Client: How does an antibody grip a site that mixes greasy side chains with charged and polar ones? The target is a virion structural protein from an unclassified Caudoviricetes phage.

Target sequence: MSWILATIVSTGAIGELPVVKEEEVSVSSIEVCRAIIDQHSSLYTRNNWNISYHRGDNSELHVINTNRTTKIIFVCKEKK

Starting antibody Fv: VH: QVQLQESGPGLVAPSQSLSITCTVSGFPLFFFFINWVRQPPGKGLEWLGMILLKVFIQYNSALKSRLSISKDNSKSQVFLKMNSLHTDDTARYYCARDDDNSMGYWGQGTTLTVSS VL: DIVLTQSPASLSASVGETVTITCRASGNIDNQLAWYQQKQGKSPQLLVYSASNLADGVPSRFSGSGSGTQYSLKINSLQPEDFGSYYCQHSYSFPLTFGGGTKLEIK

Backbone model:
């Protein structure tokens, strides 16, 4: 079984349609995917972004900076 | 030890394109913002843009139409390209690692001269 | 875009004096301000991050302060090695911007 780290970046001013970009990177396991998410979580915390995990297993991270009109979602997905 | 090093062409004619490479070592490029900053001779610092992810790149709005930032994580390299060069683009070009909302590590810079 | 206005643009001072450089932002930057020192012919070096935190290895004679739109860098008891240019920079919003710089000359 292989895994994917999906990254979704949404940018745009309030009241405008957001520009959404996505990328996927193959990873060897869910544990590797979660480790990558945790490293990104640390980066955004140090840079005063608001972070929240959306799954109990740390496989989905939302990062928001309203001053920069940016939301980033990191999601681990199993590739079937 | 964190290191960044810029390399570029040195001298370029007007209307041509610039390509500068930032090679990093001592840290995994994937997890850090990399900024591009330039400084014309005798003048101040100007932010050009930053990259974290292939899908997360930001540019100086005044230069956006001429700039392209990209990277190759496997080579630990970040690339700056600028089209339609003018003599006003003559400057020292730096890459810098951003952490804690600040640029704690800078390369030594590479000088670009745009002259006929 | 948030504009940072530094003052003074240049100043001269003697070794042992205390100087203050200011950085005014055109909008609130919520302490997301850094100060850099650049000596002649060298790359910029981080002095202060988040308005008031000294970077590793920076002498305690440097201090940053301020909030909202008004920020300052203070250098107590100037040393000969403090000669150079100083820049503020905000990271509150995109684009990131630098102040115009302050050239400090030692008399």
């Amino acid at each position: 079984m292989s895994w994917i780290l999906a990254t979704i970046v949404s940018t745009g001013a309030i009241g405008e349609l957001p520009v959404v970009k996505e990328e996927e990177v193959s990873v060897s396991s869910i544990e590797v995917c979660r480790a990558i998410i945790d490293q990104h979580s640390s980066l955004y915390t140090r840079n005063n972004w608001n972070i929240s995990y959306h799954r109990g297993d740390n496989s989905e991270l939302h990062v928001i900076n309203t001053n920069r009109t940016t939301k980033i979602i990191f999601v681990c997905k199993e590739k079937k | 030890q964190v290191q960044l090093q810029e390399s570029g062409p040195g001298l370029v004619a007007p209307s041509q394109s610039l390509s500068i490479t930032c090679t990093v070592s001592g840290f995994p490029l994937f997890f850090f913002f990399i900024n591009w900053v330039r400084q014309p001779p005798g003048k101040g610092l100007e932010w050009l843009g930053m990259i974290l992810l292939k899908v997360f790149i930001q540019y100086n709005s005044a230069l956006k139409s001429r700039l392209s930032i990209s990277k190759d994580n496997s080579k630990s390299q970040v690339f700056l390209k600028m089209n339609s060069l003018h003599t006003d683009d003559t400057a020292r070009y730096y890459c810098a690692r951003d952490d804690d909302n600040s640029m704690g590590y800078w390369g030594q810079g590479t000088t670009l001269t745009v002259s006929s | 875009d948030i504009v940072l206005t530094q003052s003074p643009a240049s100043l001269s001072a003697s070794v042992g004096e205390t100087v203050t450089i200011t950085c005014r932002a055109s909008g609130n930057i919520d302490n997301q301000l850094a100060w850099y020192q650049q000596k002649q012919g060298k790359s910029p070096q981080l002095l202060v991050y988040s308005a008031s935190n000294l970077a590793d290895g920076v002498p305690s004679r440097f201090s940053g302060s301020g909030s909202g739109t008004q920020y300052s860098l203070k250098i107590n008891s100037l040393q000969p090695e403090d000669f150079g240019s100083y820049y503020c920079q905000h990271s509150y919003s995109f684009p990131l911007t630098f102040g115009g710089g302050t050239k400090l000359e030692i008399k």

Consultant: It has to cover hydrophobic residues such as target Val9, Leu43 and Ile72 while leaving Arg46, Asn47 and Arg68 with polar partners or water. Every structure and effect on binding here comes from computation, not experiment. Numbering is sequential along each chain; antibody residues are marked heavy or light, and all others are the target's.

Client: What does heavy Phe30Tyr + heavy Asp98Glu + light Leu96Phe do?

Consultant: It is predicted to improve binding and becomes the working design. Heavy Tyr30 gives up Ile36 but hydrogen-bonds to His40. The longer heavy Glu98 reaches Arg68 for a salt bridge, and light Phe96 lies against that arginine, which leucine only grazed. Any of the three could contribute.

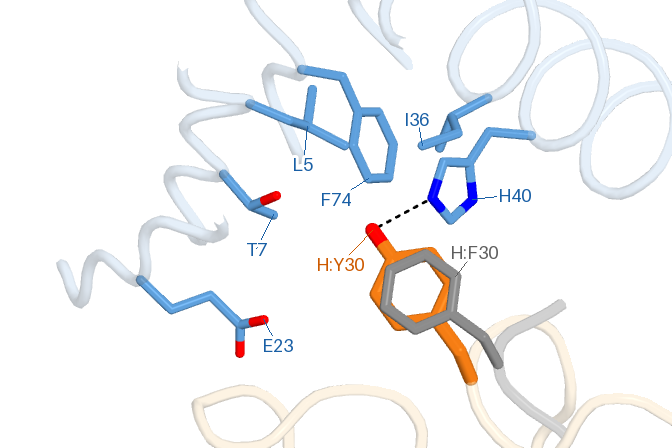
Heavy Phe30Tyr near Ile36 and His40, with the old side chain gray, the new one orange and target residues blue. Dashes in these pictures mark polar contacts in a single prediction; the text follows the consensus of the predictions, so the two can differ.

Client: And heavy Phe31Leu + heavy Leu53Phe + light Phe94Met?

Consultant: That ranks far worse. Heavy Leu31 loses Ile36, and heavy Tyr30 shifts from His40 to Gln39, while light Met94 still meets Arg68. Heavy Phe53 touches more of the target's strands, so broader contact alone is no guarantee.

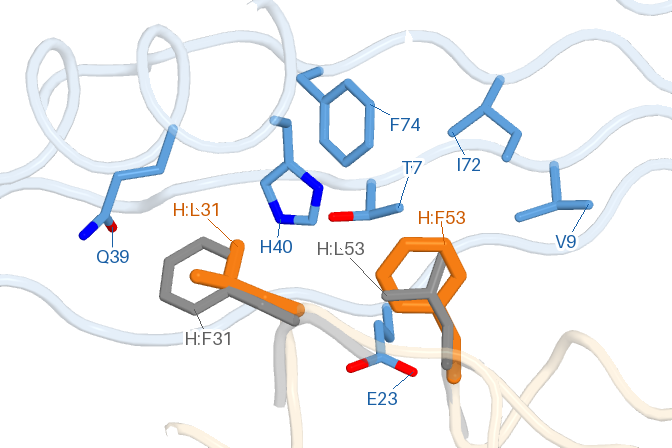
Heavy Leu53Phe and Phe31Leu near Gln39, His40, Ile72 and Phe74.

Client: What about heavy Tyr30His + heavy Phe56Trp + heavy Asn101Glu?

Consultant: It comes out far behind in the prediction, with no reliable placement on the target. The edits change the partners of His40, the hydrophobic patch around Trp49, and Asn47 all at once, so the cause is unclear.

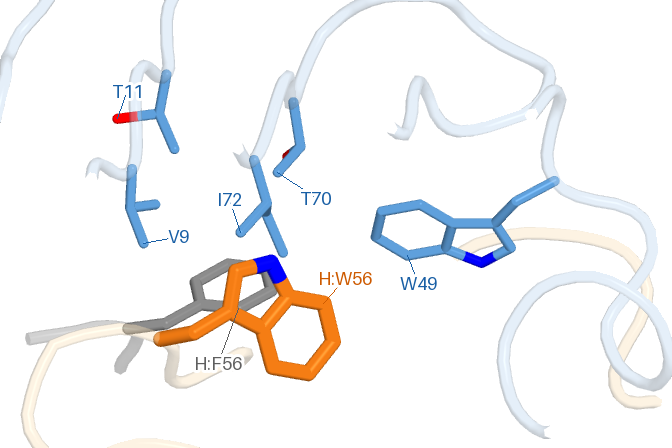
Heavy Phe56Trp near Val9, Trp49, Thr70 and Ile72.

Client: Heavy Asp99Asn + light Tyr92Ile + light Phe96Val?

Consultant: The variant ranks worse. Neutral heavy Asn99 loses the salt bridge to Arg46, light Ile92 cannot hydrogen-bond to Asn67 as tyrosine did, and small light Val96 falls away from Arg68. Heavy Glu98 loses its salt bridge too. Together these losses plausibly explain the drop.

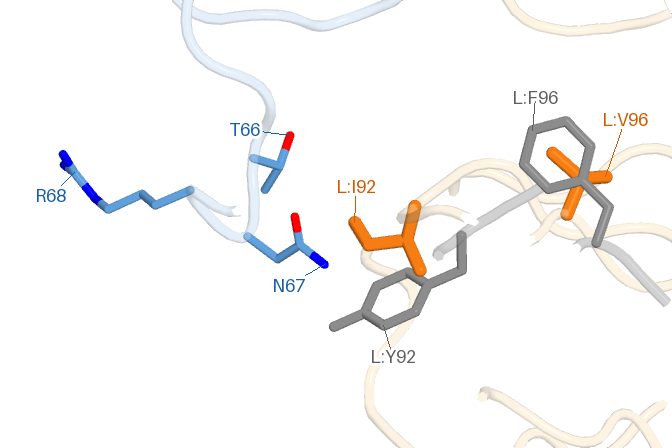
Light Tyr92Ile and Phe96Val near Thr66, Asn67 and Arg68.

Client: How does heavy Phe31Ile fare alone?

Consultant: It is predicted to improve binding and is carried forward. This CDR-H1 position keeps Gln39 but releases Ile36 and His40. Heavy Tyr30 moves to Gln39, and heavy Phe33 regains Leu43. The neighbours' resettling may help, though the contacts offer no clear explanation.

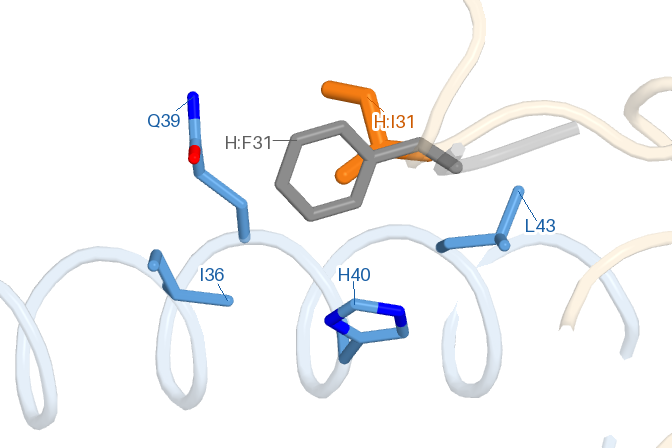
Heavy Phe31Ile near Ile36, Gln39, His40 and Leu43.

Client: What of heavy Ile31Phe + heavy Val55Ile + heavy Asp100Tyr?

Consultant: This comes out ahead in the prediction and becomes the working design. Heavy Phe31 recovers Ile36 and His40, and heavy Tyr30 returns to His40. Heavy Ile55, one carbon larger, adds Thr7 and Glu22, while heavy Tyr100 rests against Arg46 and keeps the backbone hydrogen bond to Asn47. Since phenylalanine alone ranked below isoleucine at heavy 31, the other two edits probably supply the gain.

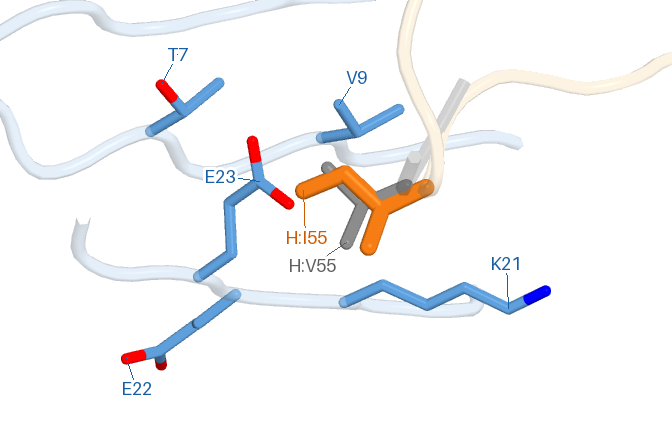
Heavy Val55Ile near Thr7, Val9, Lys21, Glu22 and Glu23.

Client: And heavy Asn101His?

Consultant: It is predicted to impair binding severely. In CDR-H3, histidine keeps the hydrogen bonds to Asn47 and touches Asn48, but loses the bond to Arg68; heavy Phe33 also leaves Asn47. The compact amide seems better suited to linking Asn47 and Arg68.

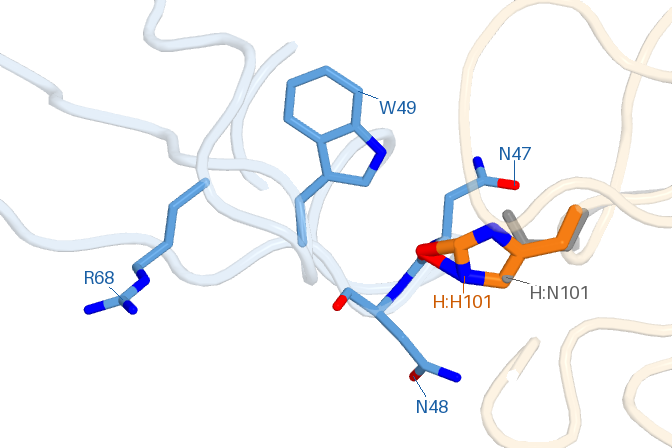
Heavy Asn101His near Asn47, Asn48 and Arg68.

Client: What happens with heavy Leu52Tyr + heavy Asp99Glu + heavy Tyr100Asp?

Consultant: It ranks worse. Heavy Tyr52 gains hydrogen bonds to His40 and Tyr44 but leaves Leu43. Heavy Glu99 loses aspartate's hold on Arg46 and Asn47, although heavy Asp100 takes over the salt bridge. Charge alone may not suffice at heavy 99.

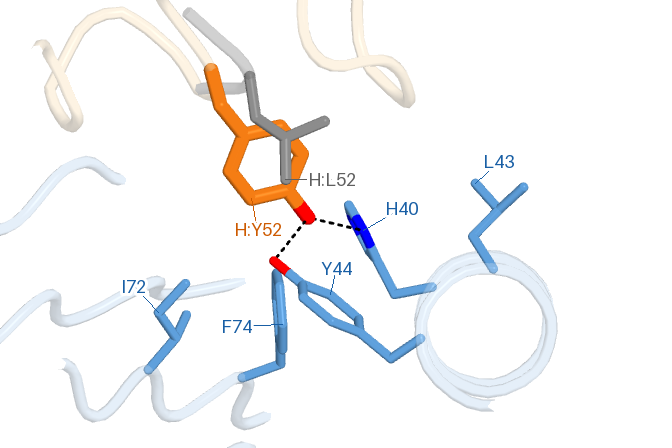
Heavy Leu52Tyr near His40, Leu43, Tyr44 and Ile72.

Client: Light Phe94Tyr?

Consultant: It ranks about level and is not kept. The CDR-L3 ring stays against Arg68 and adds a hydrogen bond to it. That may be offset by heavy Phe33 losing Asn47 and heavy Leu52 losing Leu43.

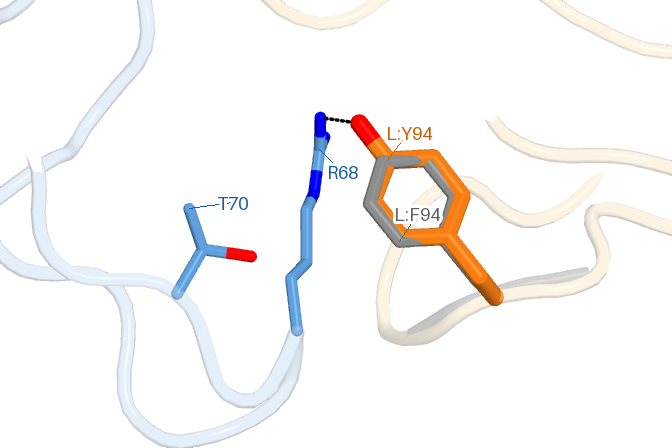
Light Phe94Tyr near Arg68 and Thr70.

Client: And the same edit in CDR-H1, heavy Phe33Tyr?

Consultant: That falls far behind in the prediction. Phenylalanine sat against Leu43 and Asn47, whereas tyrosine only brushes Tyr44, Asn47 and Trp49. Hydrogen bonds from heavy Asp99 to Asn47 and light Tyr92 to Asn67 also vanish, suggesting that the hydroxyl fits poorly and unsettles the wider interface.

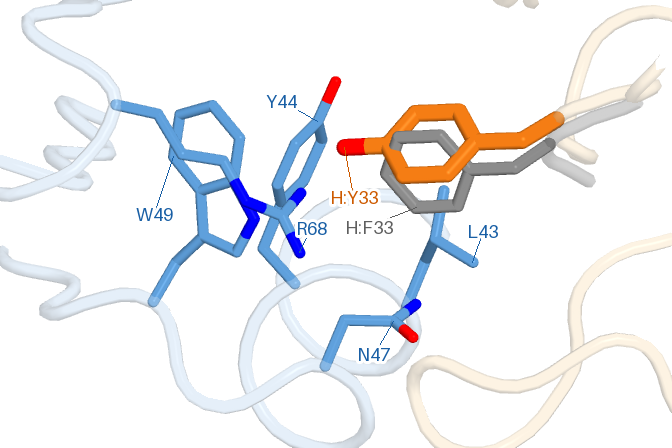
Heavy Phe33Tyr near Leu43, Tyr44, Asn47 and Trp49.

Client: What about heavy Ile55Val + heavy Glu98Asp + light Phe96Leu?

Consultant: It ranks much worse, and the complex cannot be modelled with confidence. Heavy Ile55 covered the strands and light Phe96 met Arg68, while heavy Glu98 by now only skimmed that arginine. All three edits restore starting residues, so so steep a fall is hard to explain from contacts.

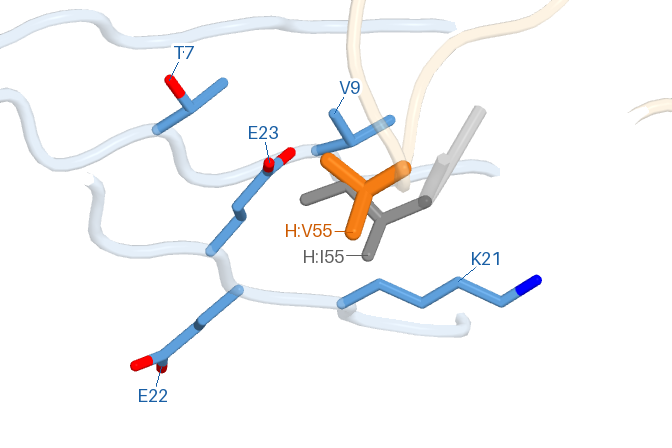
Heavy Ile55Val near Thr7, Val9, Lys21 and Glu23.

Client: Heavy Leu53Pro + heavy Asn101Arg + light Tyr92Asp?

Consultant: This is predicted to impair binding greatly, leaving no dependable structure. The old residues held Ile72, Phe74, Asn47, Arg68 and Asn67. Proline could distort CDR-H2, and arginine could repel Arg68, but neither idea is tested separately.

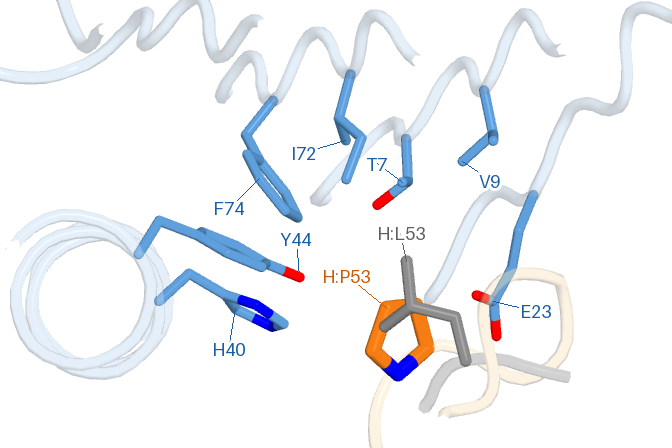
Heavy Leu53Pro near Thr7, Ile72 and Phe74.

Client: How about heavy Leu52Pro + heavy Ile55Leu + light Ser93Phe?

Consultant: It comes out behind in the prediction. The antibody shifts: heavy Pro52 loses Tyr44, heavy Leu55 loses Thr7, and heavy Tyr30 and heavy Phe31 both leave His40. Light Phe93 gains Asn47 and Asn48, apparently without making up the difference.

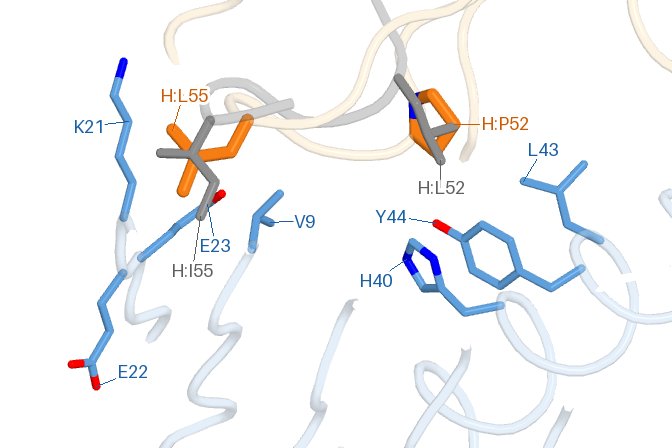
Heavy Ile55Leu and Leu52Pro near Val9, Glu23, Leu43 and Tyr44.

Client: And heavy Phe56Val by itself?

Consultant: It ranks far worse, with no trustworthy binding geometry. The CDR-H2 phenylalanine spans Val9, Trp49, Thr70 and Ile72, and valine is probably too small to fill that largely hydrophobic patch. Tryptophan also appeared here in a poorly ranked variant, so size may not be everything.

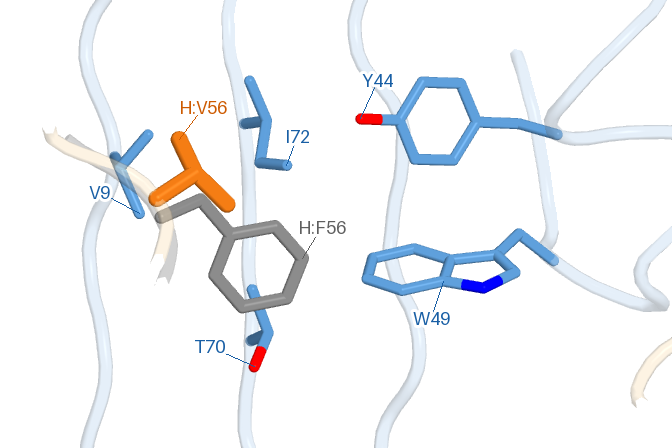
Heavy Phe56Val, laid onto the working design's pose, near Val9, Trp49, Thr70 and Ile72.

Client: What does heavy Phe31Leu + heavy Leu53Pro + light Gln32Asn do?

Consultant: The prediction puts it far behind. Heavy Leu31 loses Ile36, heavy Pro53 trades Ile72 and Phe74 for Thr7, and light Asn32 stays peripheral. Lost hydrophobic cover is a plausible cause, though no single edit can be blamed.

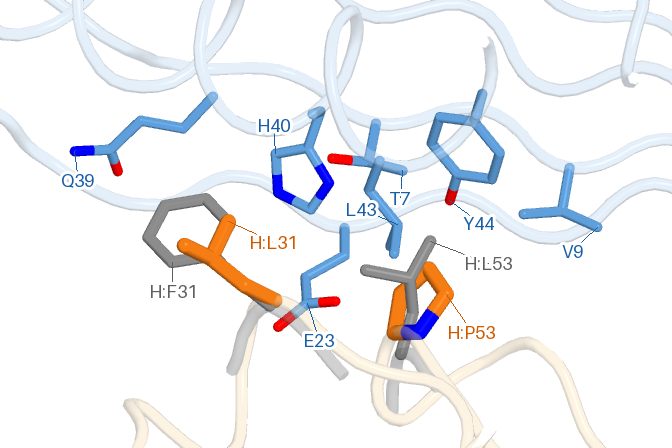
Heavy Phe31Leu and Leu53Pro near Thr7, Gln39 and His40.

Client: Heavy Phe31Tyr + heavy Phe32Gln + heavy Phe33Ser?

Consultant: It is predicted to impair binding sharply, and its position on the target is uncertain. Heavy Phe32 hardly met the target, but its neighbours covered the helical surface from Ile36 to Asn47. More polar replacements may suit that surface poorly.

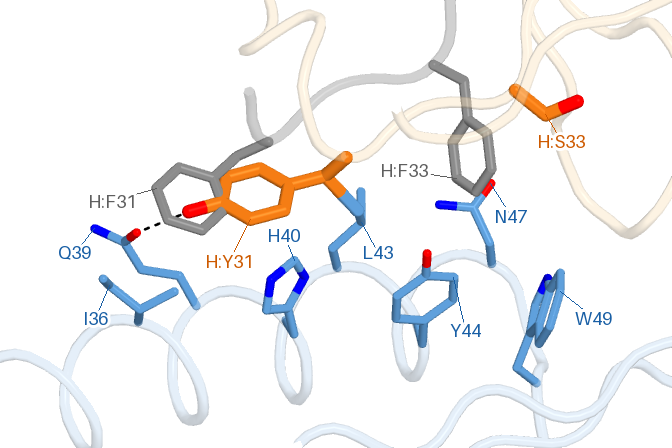
Heavy Phe31Tyr and Phe33Ser near Ile36, His40, Leu43 and Asn47.

Client: And heavy Tyr30Ser + heavy Phe33Trp + light Tyr92Arg?

Consultant: This ranks far worse and yields no convincing complex. It removes the tyrosines that bonded to His40 and Asn67, and puts a larger ring where even a hydroxyl was poorly tolerated. Each could contribute.

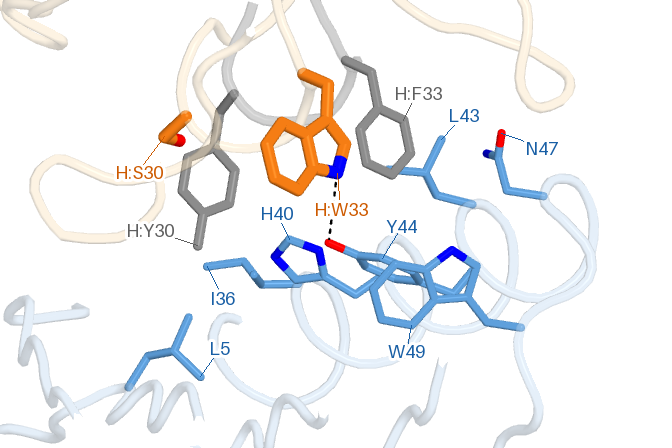
Heavy Phe33Trp and Tyr30Ser near His40, Leu43 and Asn47.

Client: Which design is best overall?

Consultant: The working design carrying heavy Phe30Tyr + heavy Val55Ile + heavy Asp98Glu + heavy Asp100Tyr + light Leu96Phe. It ranks far better than the start, with a confidently predicted interface.

Its sequence: VH: QVQLQESGPGLVAPSQSLSITCTVSGFPLYFFFINWVRQPPGKGLEWLGMILLKIFIQYNSALKSRLSISKDNSKSQVFLKMNSLHTDDTARYYCAREDYNSMGYWGQGTTLTVSS VL: DIVLTQSPASLSASVGETVTITCRASGNIDNQLAWYQQKQGKSPQLLVYSASNLADGVPSRFSGSGSGTQYSLKINSLQPEDFGSYYCQHSYSFPFTFGGGTKLEIK

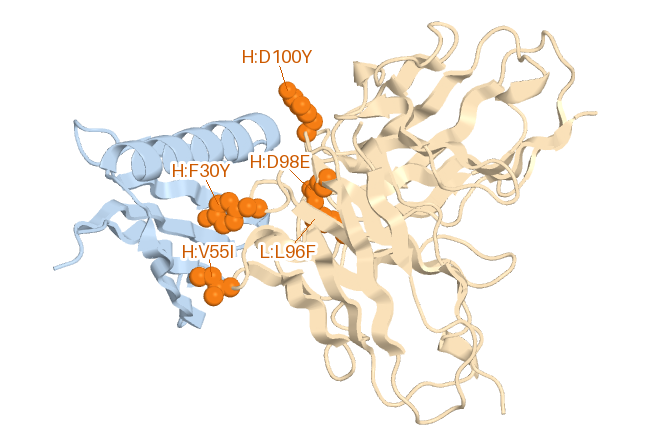
The whole final complex, with the target pale blue, the antibody pale orange and side chains that differ from the start as orange spheres.

Client: So what does this target want?

Consultant: The predictions favor hydrophobic cover beside precisely placed polar groups. Single edits give the firmest evidence: phenylalanine at heavy 33 against Leu43, phenylalanine at heavy 56 by Trp49, and asparagine at heavy 101 between Asn47 and Arg68. Heavy 31 accepts phenylalanine or isoleucine, and light 94 phenylalanine or tyrosine.

Combined edits point more tentatively to aliphatic side chains at heavy 52, 53 and 55, aspartate at heavy 99 for Arg46, hydrogen-bonding tyrosines at heavy 30 and light 92, and aromatic rings against the arginines at heavy 100 and light 96. The predictions argue against adding a hydroxyl at heavy 33, shrinking heavy 56 or enlarging heavy 101, and, less firmly, against proline in CDR-H2.